The target was acyl carrier protein from Alphaproteobacteria: MKAKIREIVAKTVELPGGIDRLTDTSDLYEAGMTSFGSVQLMLALEEAFDVEFPERMLNRKLFSSLATISAALEELAPAGAEG

The starting binder was a nanobody, numbered sequentially along its chain: QVQLQESGGGLVQPGGSLRLSCAASGFTSDRFLLSWVRQAPGEGREWVSSILWSAGETWYADSVKGRFTIARDNVKNTLYLLMDSLKSDDTAVYYCAKLDYRGIPPQFLYWGQGTQVTVSS

Backbone model:
Amino acid sequence: MKAKIREIVAKTVELPGGIDRLTDTSDLYEAGMTSFGSVQLMLALEEAFDVEFPERMLNRKLFSSLATISAALEELAPAGAEG
Amino acid sequence: QVQLQESGGGLVQPGGSLRLSCAASGFTSDRFLLSWVRQAPGEGREWVSSILWSAGETWYADSVKGRFTIARDNVKNTLYLLMDSLKSDDTAVYYCAKLDYRGIPPQFLYWGQGTQVTVSS
Repeated sequence: MKAKIREIVAKTVELPGGIDRLTDTSDLYEAGMTSFGSVQLMLALEEAFDVEFPERMLNRKLFSSLATISAALEELAPAGAEG
Repeated sequence: QVQLQESGGGLVQPGGSLRLSCAASGFTSDRFLLSWVRQAPGEGREWVSSILWSAGETWYADSVKGRFTIARDNVKNTLYLLMDSLKSDDTAVYYCAKLDYRGIPPQFLYWGQGTQVTVSS
């Protein structure tokens, strides 16, 4: 789950120091993710996990860290843990 | 096929306002992002704003937040960018673009012709 999220973030968002230096709670915007990066990430996550984020979740806080992304995906994914 | 055509650009004084339009057609679904991207002379392309067509959720670049408003009209299939408090560094060709998410990372694969916005006194 978080490993898959981390991979998608690494492939989608250009972070100056790369993803490997960040913890699950590190702020992605402070690490260099732009507002455009967050939009690209939203689409990539929806594609990879076959979900649609409800409008209430679509805010800056959702994409602030790997932990917040993981929590949102767990809420939306009704079946099966992902590795 | 997806077709995008921008209009509404022009010359405006600093502090002025302008409304851009993008006539859009050829979509096969309603869950997609339609975006404004701009390119100043001699610069790379800069994303400005996006709207999720189905839900109406919006995103803005920090440089335009609070000054620009993206909107859509589902009946006319038209995307708008309402620009207020324009500054000289807003001068650019503004493109309507659709983000394609079939690959990772998502990329803008569908572009309009662009409309020139010039902010000068």

Every structure and binding effect described here was predicted by computation, and none was measured.

## Mutant 1: position 108

When F to L at position 108, in the binder's CDR3 loop, was applied, predicted binding stayed flat. Neither version could be placed reliably on the target, so there were no contacts to compare. The starting design remained the baseline, meaning the best design so far.

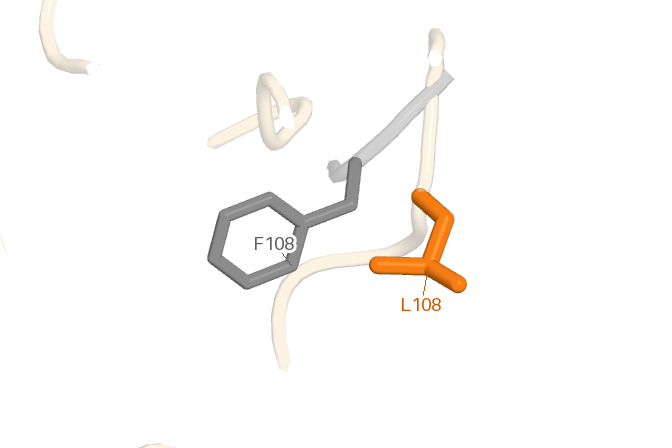
F to L at position 108, with the old binder laid onto the new pose, the old side chain gray and the new one orange; target residues, blue in close-ups, are too distant to appear. In every panel, a dashed line is a polar contact in that particular model; the description keeps to bonds found in a majority of the models.

## Mutant 2: position 104

Predicted binding after I to G at position 104, in CDR3, was stronger, and this mutant became the baseline. Contacts did not explain the gain: the isoleucine version had no reliable placement, and the glycine made no lasting contact with the target. Glycine lacks a side chain and allows unusual backbone angles, which may have helped the loop settle.

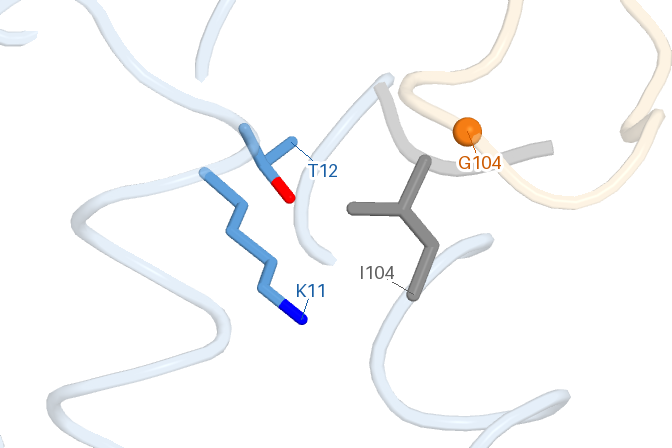
I to G at position 104, with target K11 and T12.

## Mutant 3: position 33

The computed change in binding for L to V at position 33, in CDR1, was an increase, and the edit was kept. Leucine had rested against the target's hydrophobic V39, M42 and L43, whereas valine reached only V39 and L43. The shorter side chain may have let the surrounding surfaces fit together better, even with a contact gone.

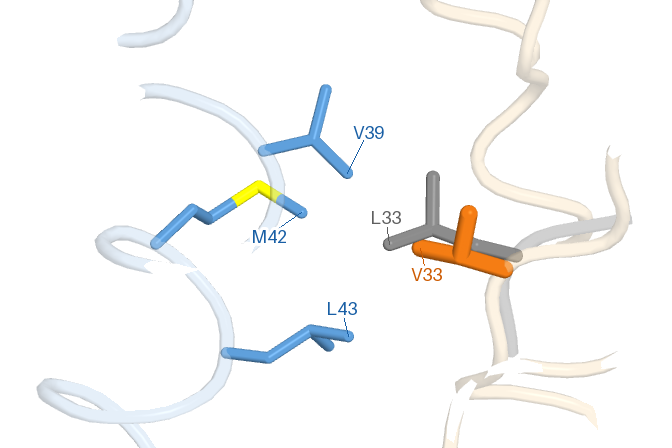
L to V at position 33, with target V39, M42 and L43.

## Mutant 4: position 57

Computed against the baseline, E to V at position 57, in CDR2, was positive for binding and was carried forward. Glutamate had touched target L58; valine kept that contact and added target E55. A nonpolar side chain plausibly suited the leucine better, while also removing a negative charge near an acidic target residue.

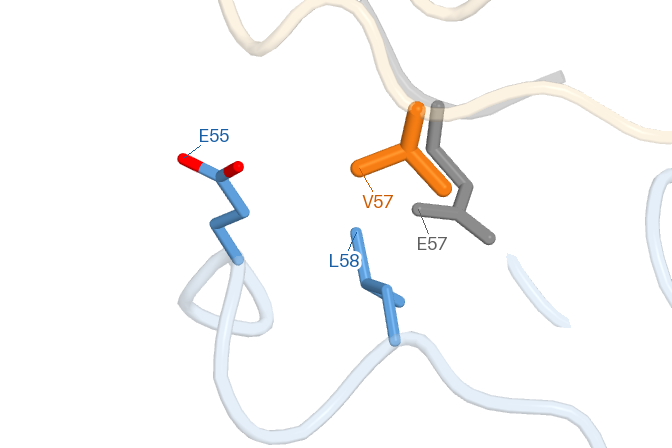
E to V at position 57, with target E55 and L58.

## Mutant 5: position 59

For the mutant with W to Y at position 59, in CDR2, binding was predicted to deteriorate, so tryptophan stayed. Its double ring had covered target V39 and M42, while tyrosine met only V39. The smaller, more polar ring probably covered this hydrophobic patch less well.

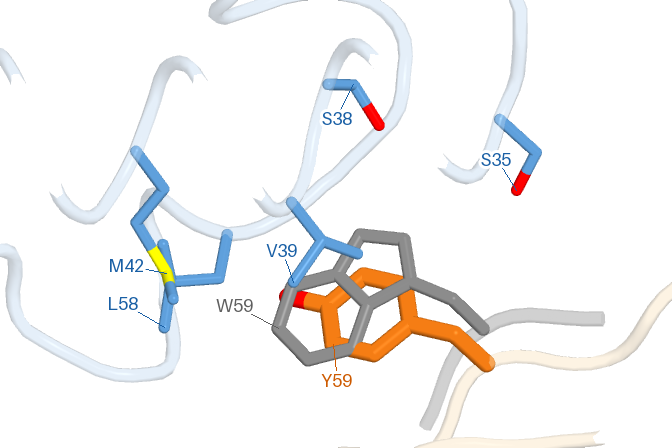
W to Y at position 59, with target S35, S38, V39, M42 and L58.

## Mutant 6: position 108

When F to L at position 108 was applied again, now to the updated baseline, predicted binding stayed about level. Both side chains lay against target F36, suggesting that an aromatic ring was not essential there. Binder L99 gained contacts with target V39 and Q40 without a clear net benefit, and F108 was retained.

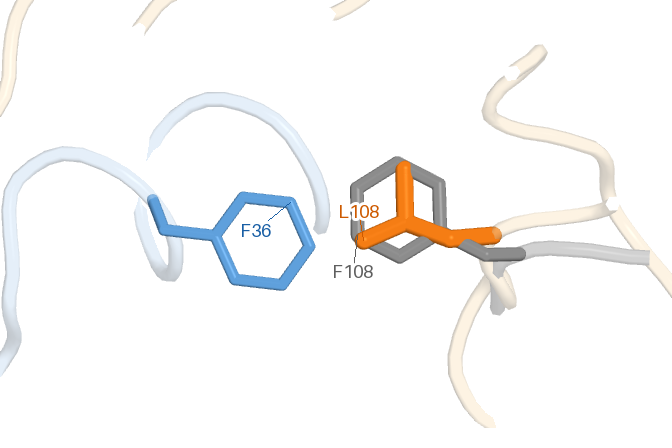
F to L at position 108, with target F36.

## Mutant 7: position 108

Modelled binding after F to V at position 108 was weaker, and the edit was dropped. Valine failed to maintain the contact with target F36 that both phenylalanine and leucine had made. All three are hydrophobic, so the likely difference was valine's shorter reach.

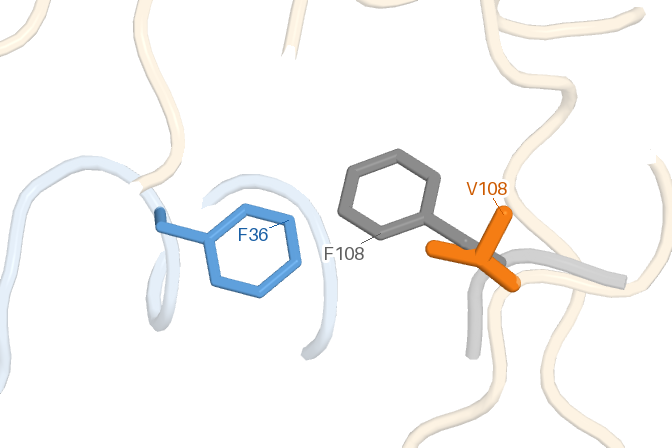
F to V at position 108, with target F36.

## Mutant 8: position 101

For Y to E at position 101, in CDR3, there was essentially no computed change in binding, and tyrosine stayed. Tyrosine had leaned on target E47. Glutamate touched both L43 and E47 of the target but brought its negative charge close to that of E47, so the added contact and the repulsion may have cancelled out.

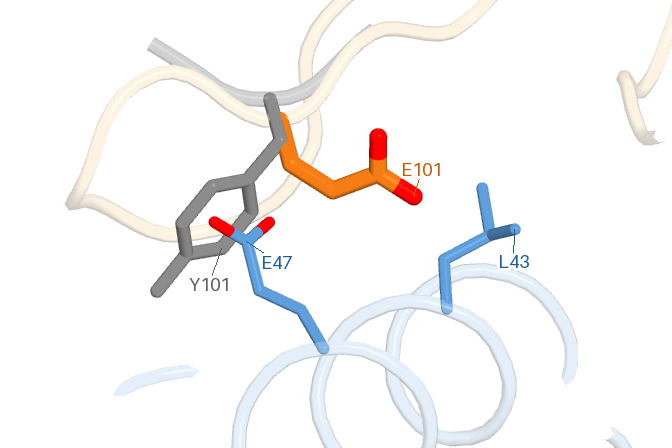
Y to E at position 101, with target L43 and E47.

## Mutant 9: position 59

Compared with the baseline, W to F at position 59 was negative for predicted binding and was set aside. Phenylalanine still met target V39 and M42, but binder A55 lost its contact with target E55. Since tyrosine had also fallen short, tryptophan's larger ring may have both covered the patch and helped position the rest of CDR2.

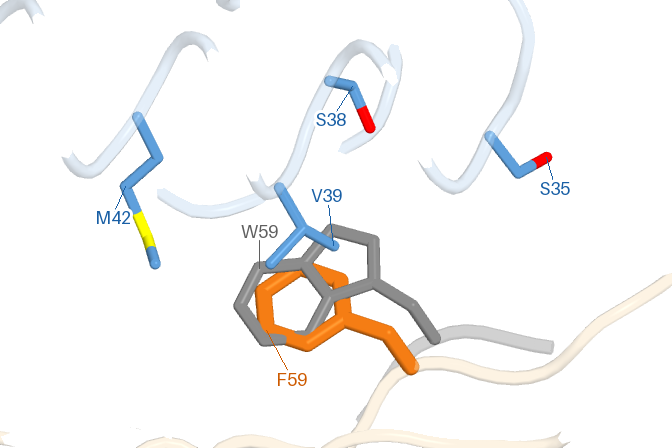
W to F at position 59, with target S35, S38, V39 and M42.

## Mutant 10: position 50

With S to N at position 50, in CDR2, binding was expected to worsen, and serine remained. Serine had only grazed target V39; asparagine grazed target F36 as well, while binder A55 again parted from target E55. The larger polar group may have nudged the loop aside while offering little to these hydrophobic residues.

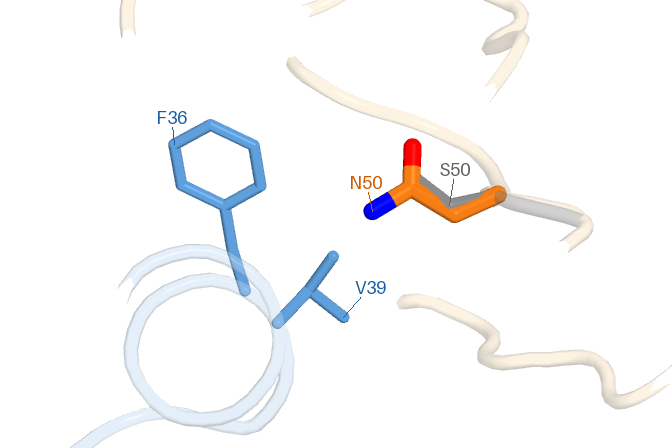
S to N at position 50, with target F36 and V39.

## Mutant 11: position 31

When R to G at position 31, in CDR1, was applied, predicted binding went down. Arginine had formed salt bridges with target E46 and E52, lain against E52, and hydrogen-bonded to the backbone of target F53. Glycine kept none of these interactions, which probably explained the decline: a long, positively charged side chain suits such an acidic patch. The baseline kept R31.

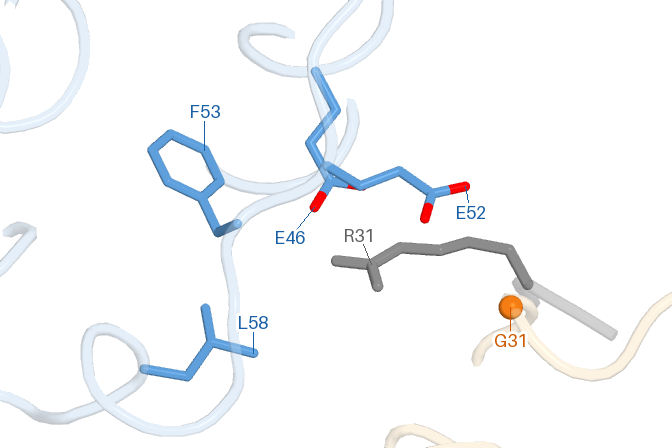
R to G at position 31, with target E46, E52, F53 and L58.

## Mutant 12: position 31

Binding after R to S at position 31 was also predicted to be weaker, so arginine stayed. Serine merely brushed target E46 and E52, without the salt bridges or the backbone hydrogen bond. A new contact between binder Y101 and target L43 did not compensate. Polarity alone apparently could not replace arginine's charge and length.

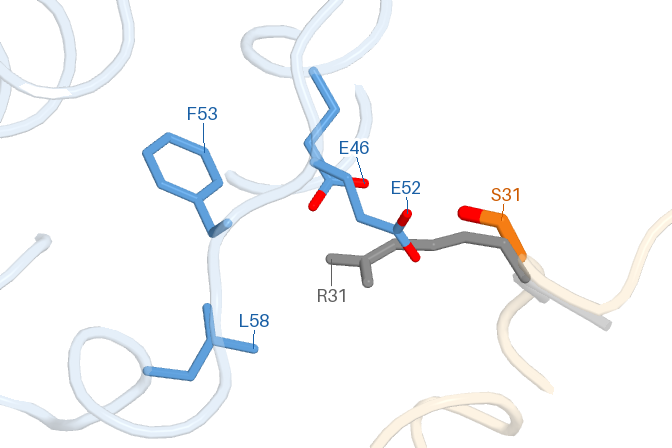
R to S at position 31, with target E46, E52, F53 and L58.

## Mutant 13: position 57

The predicted change in binding for V to I at position 57 was negligible, and valine was retained. Both side chains sat against target E55 and L58. Isoleucine's extra carbon found no new partner, suggesting that either branched, nonpolar residue served this site.

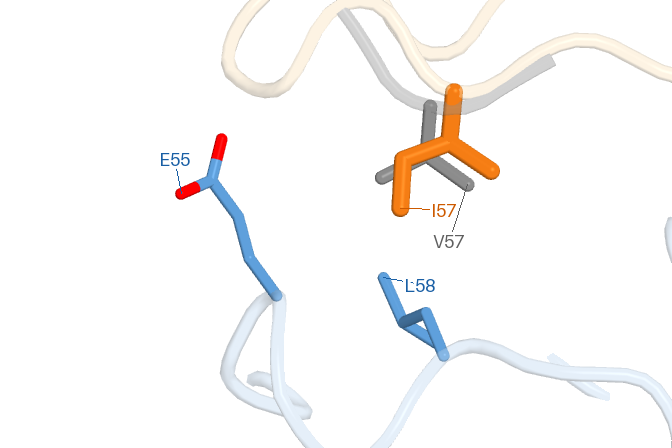
V to I at position 57, with target E55 and L58.

## Mutant 14: position 108

Computed against the baseline, F to Y at position 108 was unfavorable for binding and was not kept. The ring still met target F36, while target A44 lost its contact with binder P106 and gained one with binder Y101. Tyrosine adds only a hydroxyl group, which may have been costly to bury or may have shifted CDR3.

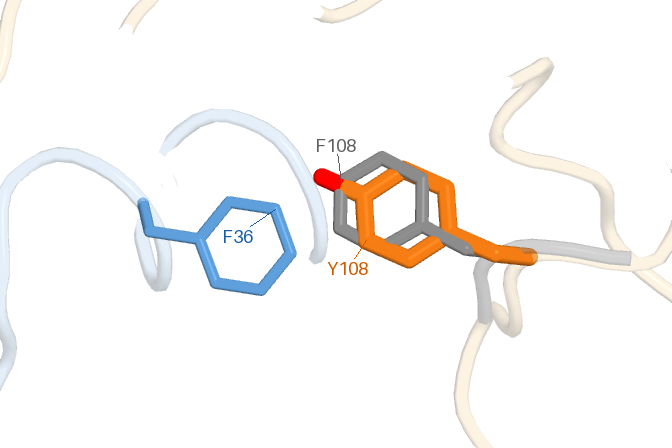
F to Y at position 108, with target F36.

## Mutant 15: position 55

For the mutant with A to L at position 55, in CDR2, binding was predicted to improve, making it the new baseline. Alanine and leucine both touched target E55, so the contacts alone did not explain the gain. Leucine may have buried more surface, since even glutamate has a nonpolar stretch below its charged tip.

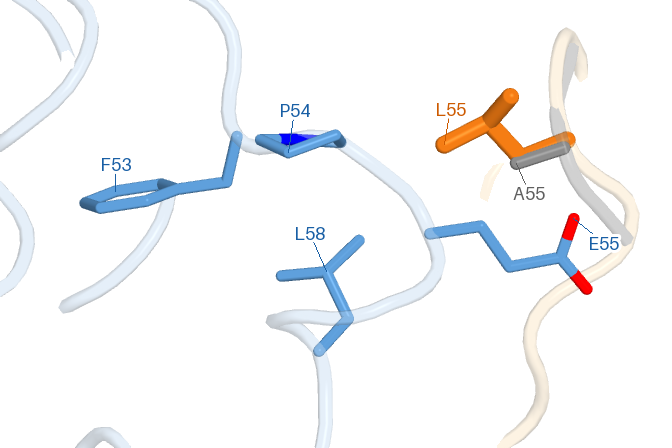
A to L at position 55, with target F53, P54, E55 and L58.

## Mutant 16: position 108

When F to K at position 108 was introduced, modelled binding fell, and phenylalanine stayed. Lysine did not hold the contact with target F36. Binder L52 also lost target M42, and binder P106 lost both its backbone hydrogen bond to target Q40 and its contact with target L43. A charge at this hydrophobic site seemed to unsettle the wider interface.

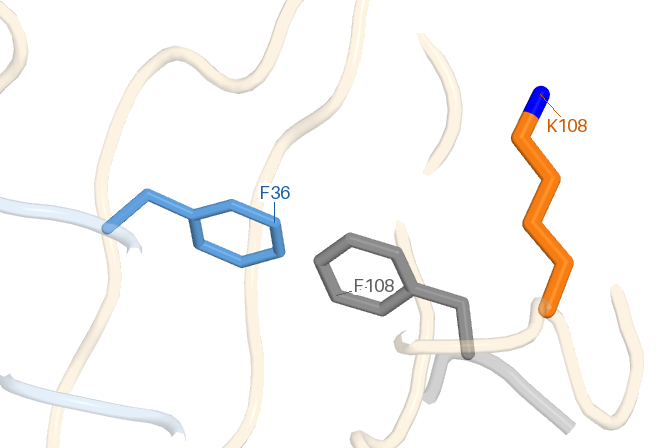
F to K at position 108, with target F36.

## Mutant 17: position 105

Predicted binding after P to I at position 105, in CDR3, was stronger, and the edit joined the baseline. Proline had rested on target T12, whereas isoleucine only skimmed target K11, so direct contacts did not account for the result. Proline restricts the backbone, and replacing it may have let the loop take a more suitable shape.

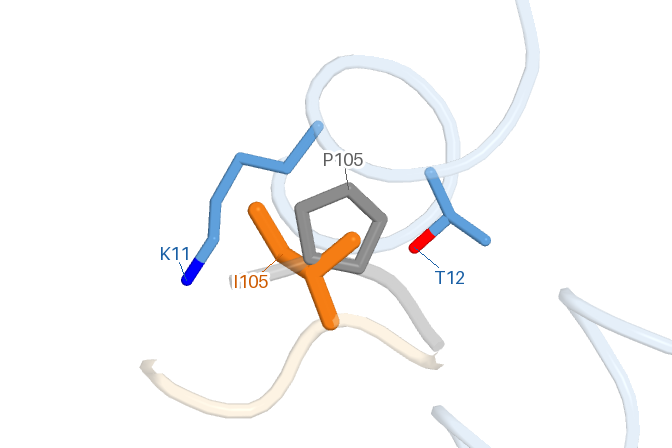
P to I at position 105, with target K11 and T12.

## Mutant 18: position 106

The computed change in binding for P to S at position 106, in CDR3, was a decrease, so proline remained. Proline had nestled against target Q40, L43 and A44, with a hydrogen bond from its backbone to Q40. Serine touched only Q40, hydrogen-bonding to that residue's backbone.

Elsewhere, binder V33 lost target V39 and L43, and binder V57 lost target E55. A new backbone hydrogen bond from binder Y60 to target S35 and a contact between binder Y101 and target A44 did not make up the difference. This proline probably supplied both nonpolar surface and a shape that kept the binder seated.

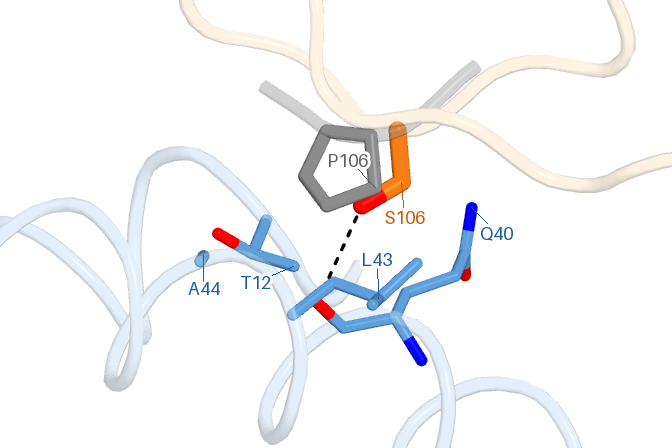
P to S at position 106, with target T12, Q40, L43 and A44.

## Mutant 19: position 101

Against the baseline, Y to W at position 101 was negative for computed binding, and tyrosine was kept. In this baseline, tyrosine touched target L43 and E47 and hydrogen-bonded to the L43 backbone. Tryptophan added target A44 but lost the hydrogen bond. Because glutamate had been tolerated earlier, tryptophan's bulk may have mattered as much as the missing hydroxyl.

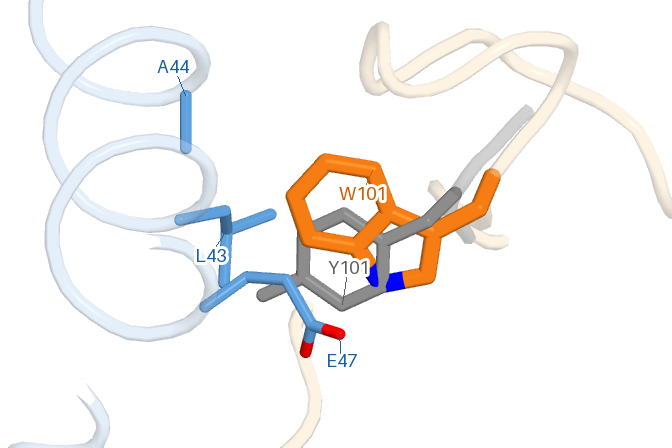
Y to W at position 101, with target L43, A44 and E47.

## The resulting design

The best design overall was mutant 17, which carried I to G at position 104, L to V at position 33, E to V at position 57, A to L at position 55 and P to I at position 105. Its predicted binding was far better than that of the starting design, and its interface was modelled with confidence.

Its sequence was: QVQLQESGGGLVQPGGSLRLSCAASGFTSDRFVLSWVRQAPGEGREWVSSILWSLGVTWYADSVKGRFTIARDNVKNTLYLLMDSLKSDDTAVYYCAKLDYRGGIPQFLYWGQGTQVTVSS

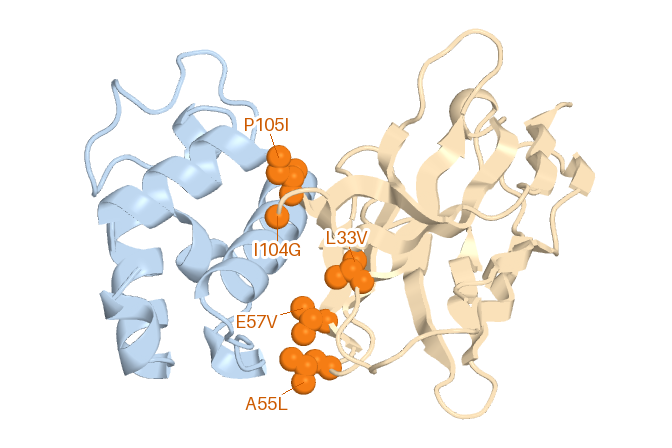
The whole final complex, with the target pale blue, the binder pale orange and the side chains that differ from the start as orange spheres.

## What the predictions favored

The predictions favored a binder that covered the target's hydrophobic helical surface at F36, V39, M42 and L43 with nonpolar side chains of suitable size. On the binder, that meant valine over leucine at 33, tryptophan over smaller rings at 59, proline at 106, and phenylalanine or leucine at 108. Binder W47, L52 and L99 also lay on this surface but were never varied.

At the target's acidic residues, the models favored binder R31 for salt bridges to E46 and E52, with binder Y101 resting beside E47. Near target E55 and L58, they preferred leucine at binder position 55 and valine or isoleucine at 57. Binder G104 and I105 helped with little direct contact, perhaps through loop shape.

The binder choices to avoid, by these predictions, were a short, uncharged residue at 31, asparagine in place of the small serine at 50, glutamate at 57, tryptophan at 101, serine at 106, and a short, hydroxyl-bearing or positively charged side chain at 108.